# Side-chain swaps in a minibinder against a Bradyrhizobium phage tail protein

The binder covered a surface of the Bradyrhizobium phage tail protein formed by helices, strands and connecting loops, where aromatic and aliphatic side chains lay among charged ones. It was an 87-residue minibinder that met this target with two helices. All structures, and all gains, losses and ties reported here, were computed rather than measured.

Target sequence: MADLVTLQGWLLEAETAKHKLLTGSLEQTVRYNGQNEVTFAKTDIDKLDAYISSLRSQIGDIEGDPRKVSRPIHFTF

Starting binder: QSSSENAETIRILRRLLRIIRRLQASAEAELRAISRSGGSSSQKKAAIKELNALIATLQRKERIAIKALRRVDRDERASADRRSKQS

Predicted starting complex, target first:
Amino acid sequence: MADLVTLQGWLLEAETAKHKLLTGSLEQTVRYNGQNEVTFAKTDIDKLDAYISSLRSQIGDIEGDPRKVSRPIHFTF
Amino acid sequence: QSSSENAETIRILRRLLRIIRRLQASAEAELRAISRSGGSSSQKKAAIKELNALIATLQRKERIAIKALRRVDRDERASADRRSKQS
């Protein structure tokens, strides 16, 4: 099982990817010469949503059980 | 297709490829981490199945995007050659 910091990094990457695919200058479909070249269908986005949901669940499980949380040593400067 | 439109399409495809590759790397890293963990619970099996499905989808989209990028690049080079021969 990955540690909490690693899971949070993967979640941020996945959420950022979803945001870019659904908004901004990147769309779910890339067109060239009037044809769809690359399309992210609803079923593809659903798989990304399932991945995000799984990451959130894993993070929630770790945060709900403090014995599983790995923490760095605190240094005060 | 104009050179301006081809340049825009190339830029979009490259951005999309970066998104696909970063997401694939994260999913593959999680798959490796889950595969190393002990146990064979139904939850672990479901997570592996979901990750494999996402990774397969991303690999397919990557191949399609690379092919599209090569085609746009080829078309732009051909167009540029025609323009230079007219000078």

Each candidate was made by swapping binder residues in the running best, initially the starting design, and was compared with it.

## 1. L16M + I19V + L54T

Introduced into the binder, L16M + I19V + L54T gave a severely compromised predicted affinity. In the first helix, Met16 kept leucine's contacts with target Val38 and Phe40 and added others, while Val19 exchanged target Lys20 for Leu26. In the second, Leu54 had rested against target Lys47 and Tyr51, whereas Thr54 only grazed Lys47. Losing that hydrophobic cover may have contributed.

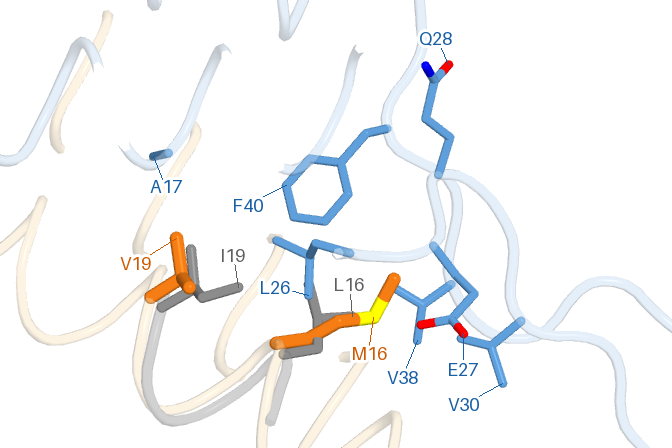
L16M and I19V near target Ala17, Leu26, Val38 and Phe40, with old side chains gray, new ones orange and target residues blue. In every panel, a dashed line is a polar contact in that particular model; the text goes by what most predictions agree on, which may be fewer bonds.

## 2. L16F + A68M

In the L16F + A68M variant, the modelled bond with the target was weaker than in the running best. Phe16 gained target Leu21 but lost Val38, while Met68, on the second helix, added target Val30. The ring may have fitted less well than leucine.

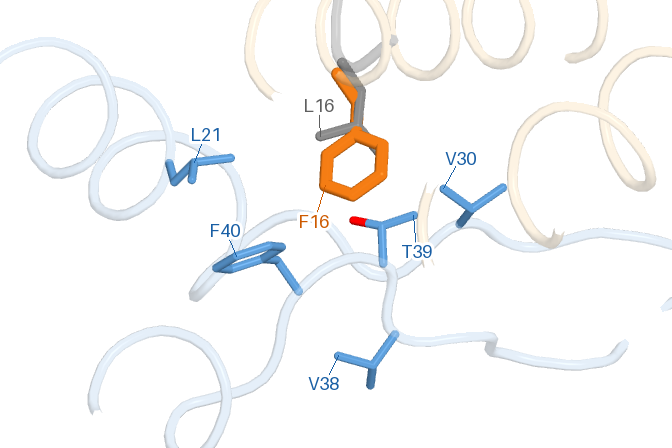
L16F near target Leu21, Val38 and Phe40.

## 3. Q1S + S26A + T57A

What Q1S + S26A + T57A did was sharply reduce predicted binding. The binder's N-terminal residue lost target Tyr32, and Ala57 only brushed target Asp44, which threonine had contacted. Ala26, like serine, met target Trp10. These modest changes did not explain so large a drop.

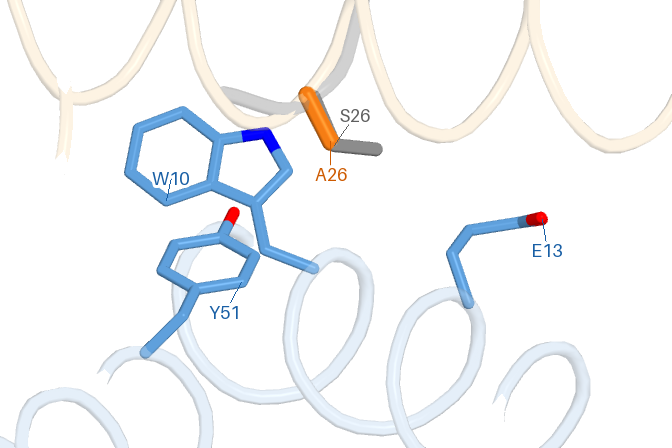
S26A near target Trp10, Glu13 and Tyr51.

## 4. L16N + A53L

Of note, L16N + A53L greatly weakened computed affinity, and the binder could not be placed reliably. Polar asparagine was probably ill suited to the hydrophobic target Val38 and Phe40, although the enlarged residue 53, previously against target Lys47, could also have interfered.

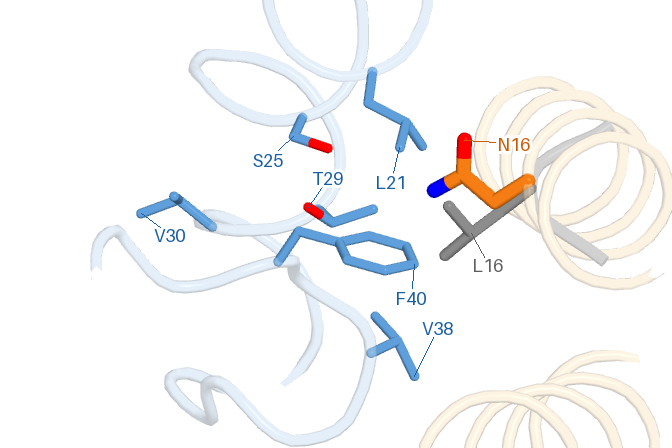
L16N near target Val30, Val38 and Phe40.

## 5. Q1F + I19D

With Q1F + I19D, predicted affinity was badly compromised and the binding geometry became uncertain. Binder Gln1 had touched target Tyr32, and Ile19 had lain against target Ala17 and Lys20. Burying aspartate's charge in place of isoleucine was a plausible cost.

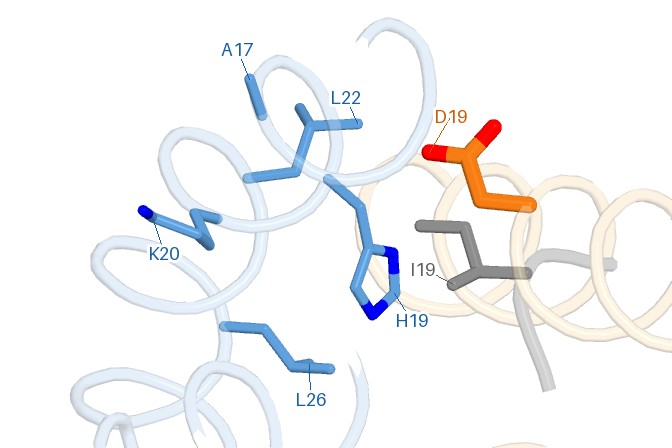
I19D near target Ala17, Lys20 and Leu26.

## 6. S26A + R71I

The S26A + R71I variant was predicted to bind more weakly than the running best. Ala26 again retained target Trp10. On the second helix, Arg71 had leaned on target Tyr32 and formed a salt bridge with Glu37. Shorter, uncharged isoleucine did neither, which may explain the decline.

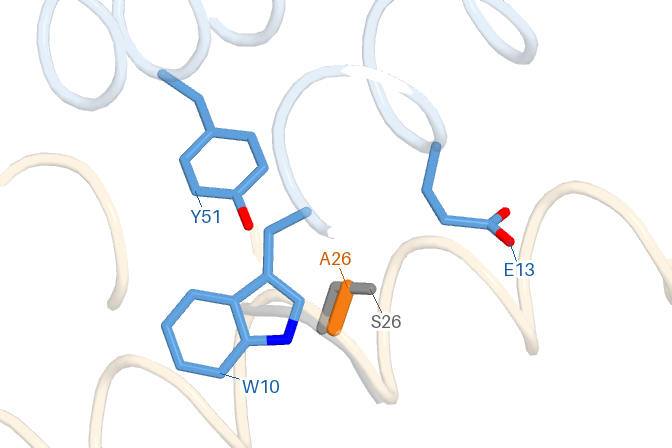
S26A beside target Trp10, Glu13 and Tyr51.

## 7. L16F + R71K

The effect of L16F + R71K was to reduce modelled binding. Phe16 this time kept target Val38 and Phe40 while adding Leu21. Lys71 stayed against target Tyr32, with a backbone hydrogen bond, but lacked the Glu37 salt bridge. Preserving the charge thus did not preserve the pairing.

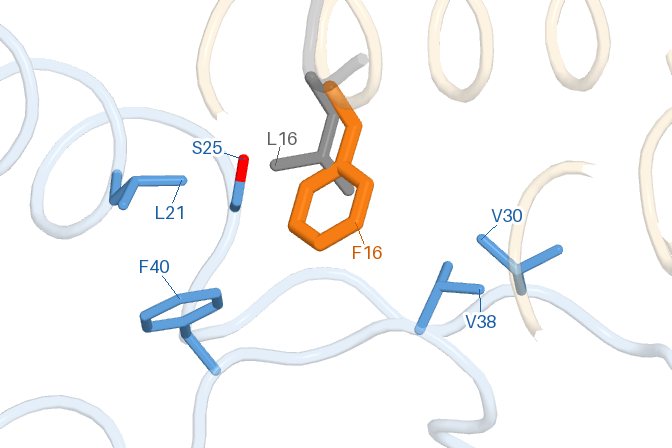
L16F beside target Leu21, Val38 and Phe40.

## 8. L16A + K61E

Notably, L16A + K61E weakened predicted affinity drastically, leaving no dependable arrangement. Binder Lys61, on the second helix, had formed a salt bridge with target Asp44, hydrogen-bonded to the Thr39 backbone and lain along Phe40. Glutamate would be expected to repel Asp44, while alanine would remove most of binder Leu16's hydrophobic bulk.

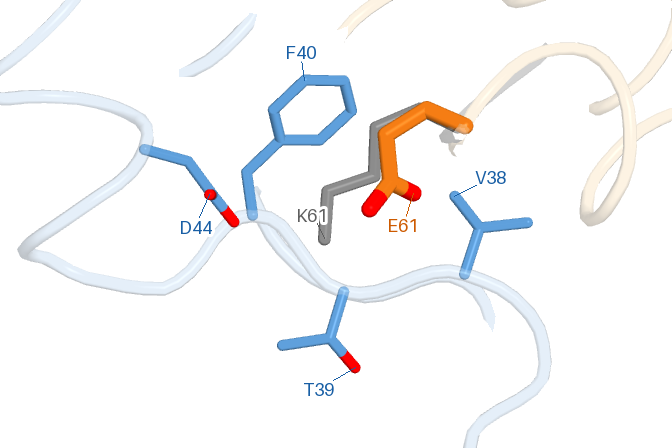
K61E, laid onto the earlier design's pose, near target Thr39, Phe40 and Asp44.

## 9. L16F + R22Y + D75H

Once introduced, L16F + R22Y + D75H left computed affinity heavily compromised and the complex poorly defined. Besides altering Leu16, the swaps replaced binder Arg22, a salt-bridge partner of target Glu13, and Asp75, which had hydrogen-bonded to target Tyr32. Their separate costs could not be resolved.

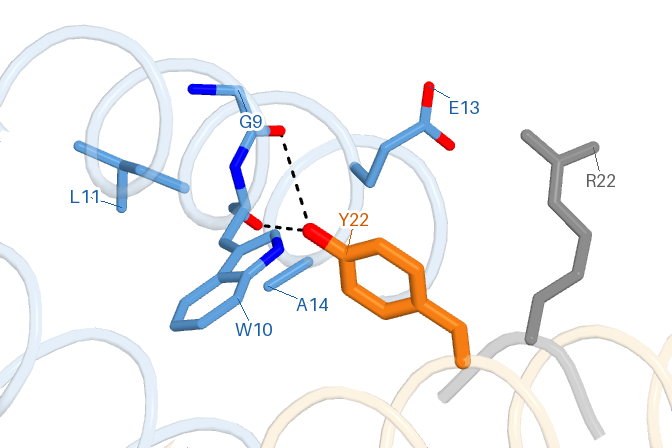
R22Y near target Trp10, Glu13 and Ala14.

## 10. L23F + L54N

In the L23F + L54N variant, the predicted bond was far weaker than in the running best, with no trustworthy placement. The two leucines had converged on target Tyr51 from opposite binder helices, Leu23 also touching target Ala14 and Leu48. Crowding by phenylalanine or the polarity of asparagine could have disrupted this cluster.

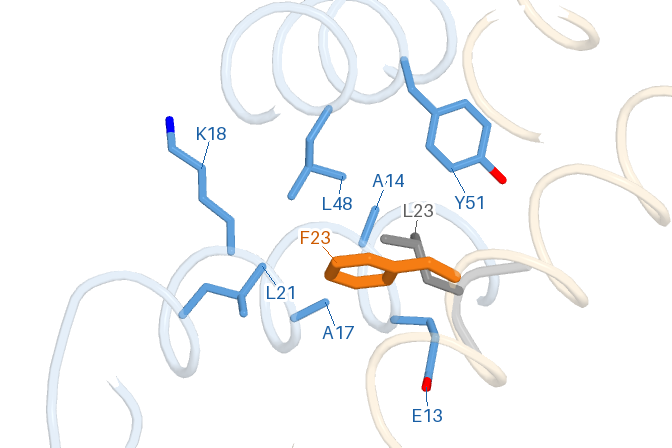
L23F, laid onto the earlier design's pose, near target Ala14, Leu48 and Tyr51.

## 11. E30Y + L51T + A68M

What E30Y + L51T + A68M did was boost predicted binding, and this candidate became the running best. Glu30, on the first helix, had touched target Trp10 and hydrogen-bonded to Gln58. Tyr30 spread across target Leu7, Trp10, Tyr51, Ser54, Leu55 and Gln58, hydrogen-bonding to Ser54. Binder Thr51 kept target Tyr51, and Met68 moved from target Glu37 to Val30. An aromatic ring in a largely hydrophobic pocket was the likeliest benefit, although no variant isolated it.

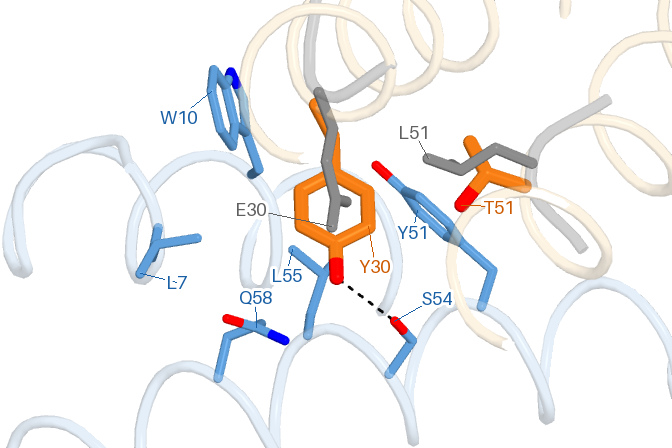
E30Y and L51T near target Leu7, Trp10, Tyr51, Ser54, Leu55 and Gln58.

## 12. R15K + A33D + L58G

Taken together, R15K + A33D + L58G weakened modelled affinity. Asp33 retained target Trp10, reached Met1 and hydrogen-bonded to the Ala2 backbone, while binder positions 15 and 58 lost only marginal contacts. The contacts offered little explanation, but glycine may have destabilized the second helix.

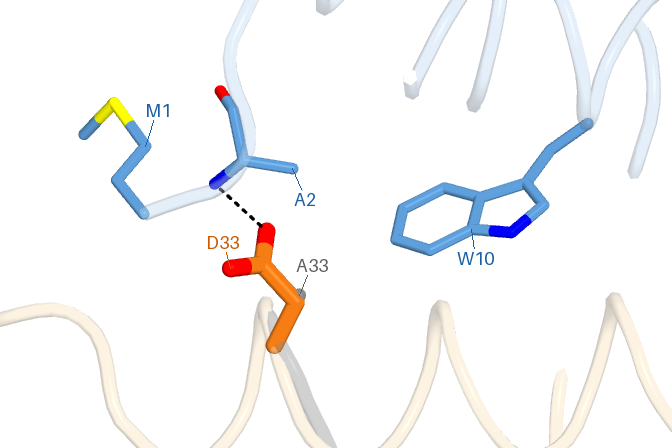
A33D near target Met1, Ala2 and Trp10.

## 13. R22M + L58I

Placed in the binder, R22M + L58I gave a predicted affinity that was roughly conserved, and the running best stood. Met22 still touched target Glu13 without the salt bridge, and binder Ser26 gained a hydrogen bond to that glutamate. Ile58 lost a faint contact with target Phe40. The salt bridge appeared dispensable here.

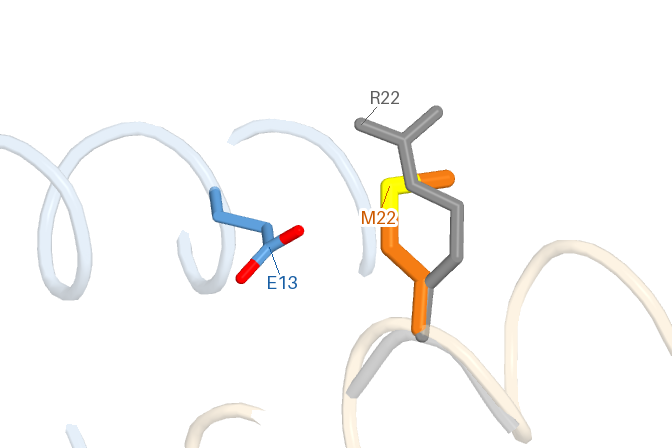
R22M beside target Glu13.

## 14. I20F + Y30F

In the I20F + Y30F variant, the computed bond was about as strong as in the running best, which was retained. Phe20, like isoleucine, met target Phe40. Phe30 kept tyrosine's packing partners but lost its hydrogen bond to target Ser54, which binder Glu50 now engaged. The ring therefore seemed more important than the hydroxyl.

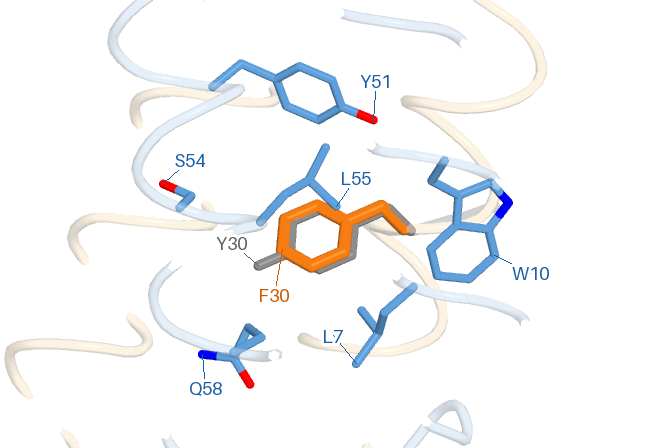
Y30F among target Leu7, Trp10, Tyr51, Ser54, Leu55 and Gln58.

## 15. S26E + Q43R

In essence, S26E + Q43R left predicted binding as it was, and neither swap was kept. Glu26 touched target Glu13 as well as Trp10. On the second helix, Arg43 traded glutamine's hydrogen bond to target Ser57 for a salt bridge with Asp61, perhaps an even exchange.

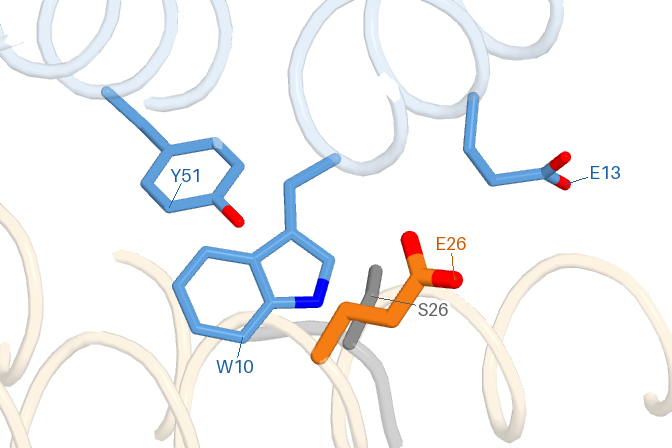
S26E near target Trp10, Glu13 and Tyr51.

## 16. I12Q + L54F

Of note, I12Q + L54F improved predicted affinity, making this candidate the running best. On the first helix, Ile12 had only skimmed the target, whereas Gln12 settled against target Glu27 and Val30. Phe54 kept leucine's contacts with target Leu48 and Tyr51 and added Lys47. A broader hydrophobic face plausibly suited this helix, but either swap could have supplied the gain.

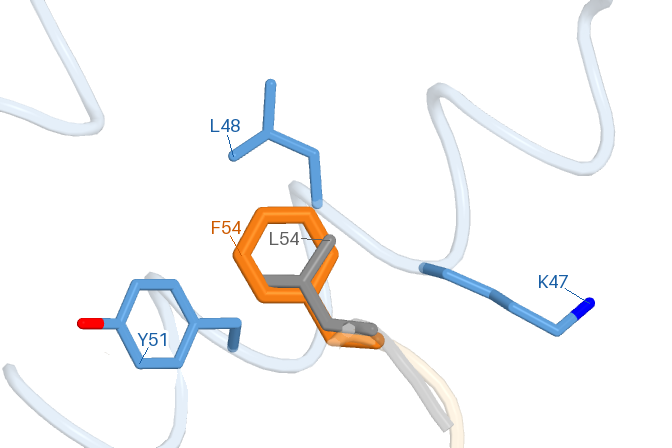
L54F against target Lys47, Leu48 and Tyr51.

## 17. R15F + R22L + L23N

Introduced together, R15F + R22L + L23N severely compromised modelled affinity. Phe15 gained target Ala17 and Lys20, and Leu22 still touched target Glu13. Leu23 had lain against target Glu13, Ala14 and Ala17, but Asn23 instead hydrogen-bonded to the target's Asp44 backbone. That lost packing was the most plausible cause.

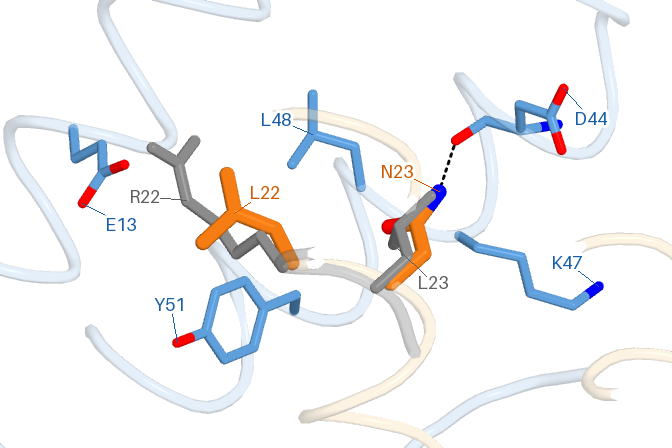
L23N and R22L near target Glu13, Asp44 and Tyr51, with the old binder laid onto the new pose.

## 18. S26P + T57A + K85A

The S26P + T57A + K85A variant was predicted to bind about as strongly as the running best, and did not replace it. Pro26 kept target Trp10 but lost the Glu13 hydrogen bond, Ala57 again only brushed target Asp44, and position 85 made no lasting contact either way. T57A was thus tolerated here, despite its part in candidate 3.

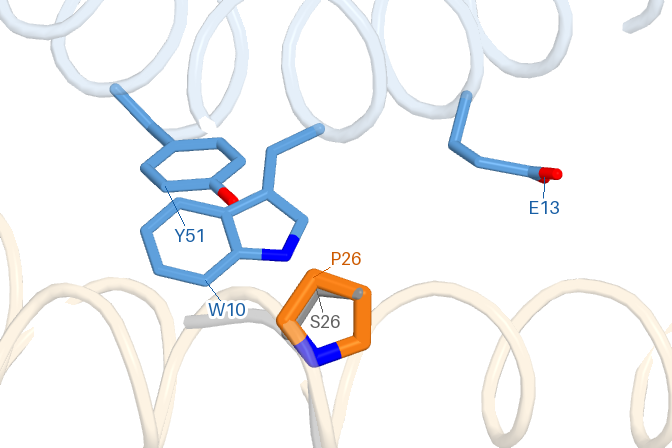
S26P near target Trp10, Glu13 and Tyr51.

## The final design and the target's preferences

The best design was candidate 16, carrying I12Q + E30Y + L51T + L54F + A68M. It was predicted to bind far better than the starting design, with a confidently modelled interface.

Final binder: QSSSENAETIRQLRRLLRIIRRLQASAEAYLRAISRSGGSSSQKKAAIKETNAFIATLQRKERIAIKMLRRVDRDERASADRRSKQS

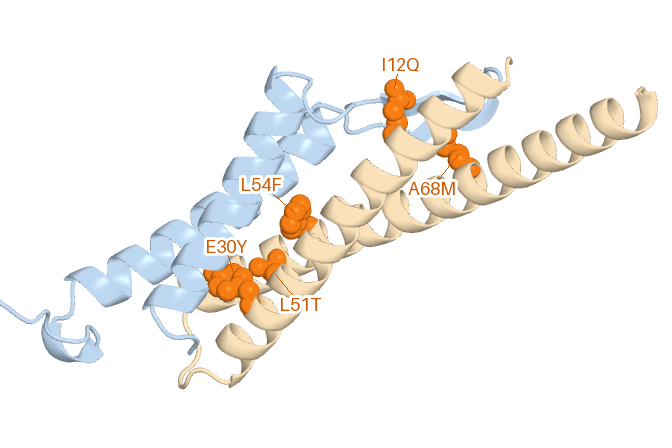
The final complex, with the target pale blue, the binder pale orange and side chains that differ from the start as orange spheres.

Because swaps came in groups, preferences at single positions remained inferences. The predictions favored an aromatic ring at binder position 30, between target Trp10 and Tyr51, and a large hydrophobic residue at 54, against target Lys47, Leu48 and Tyr51. They favored keeping binder Leu16 by target Val38 and Phe40, Ile19 by Leu26, and Leu23 by Ala14 and Ala17. On the second helix, they supported Lys61 opposite target Asp44, Arg71 and Asp75 at target Tyr32, and Met68 along the target's strands. Binder positions 22, 26 and 43 appeared more permissive.

The predictions disfavored polar replacements at binder positions 16, 19, 23 and 54, charge reversal at 61, and glycine within the second helix. Every candidate that replaced Leu16 fared worse, even with another hydrophobic residue.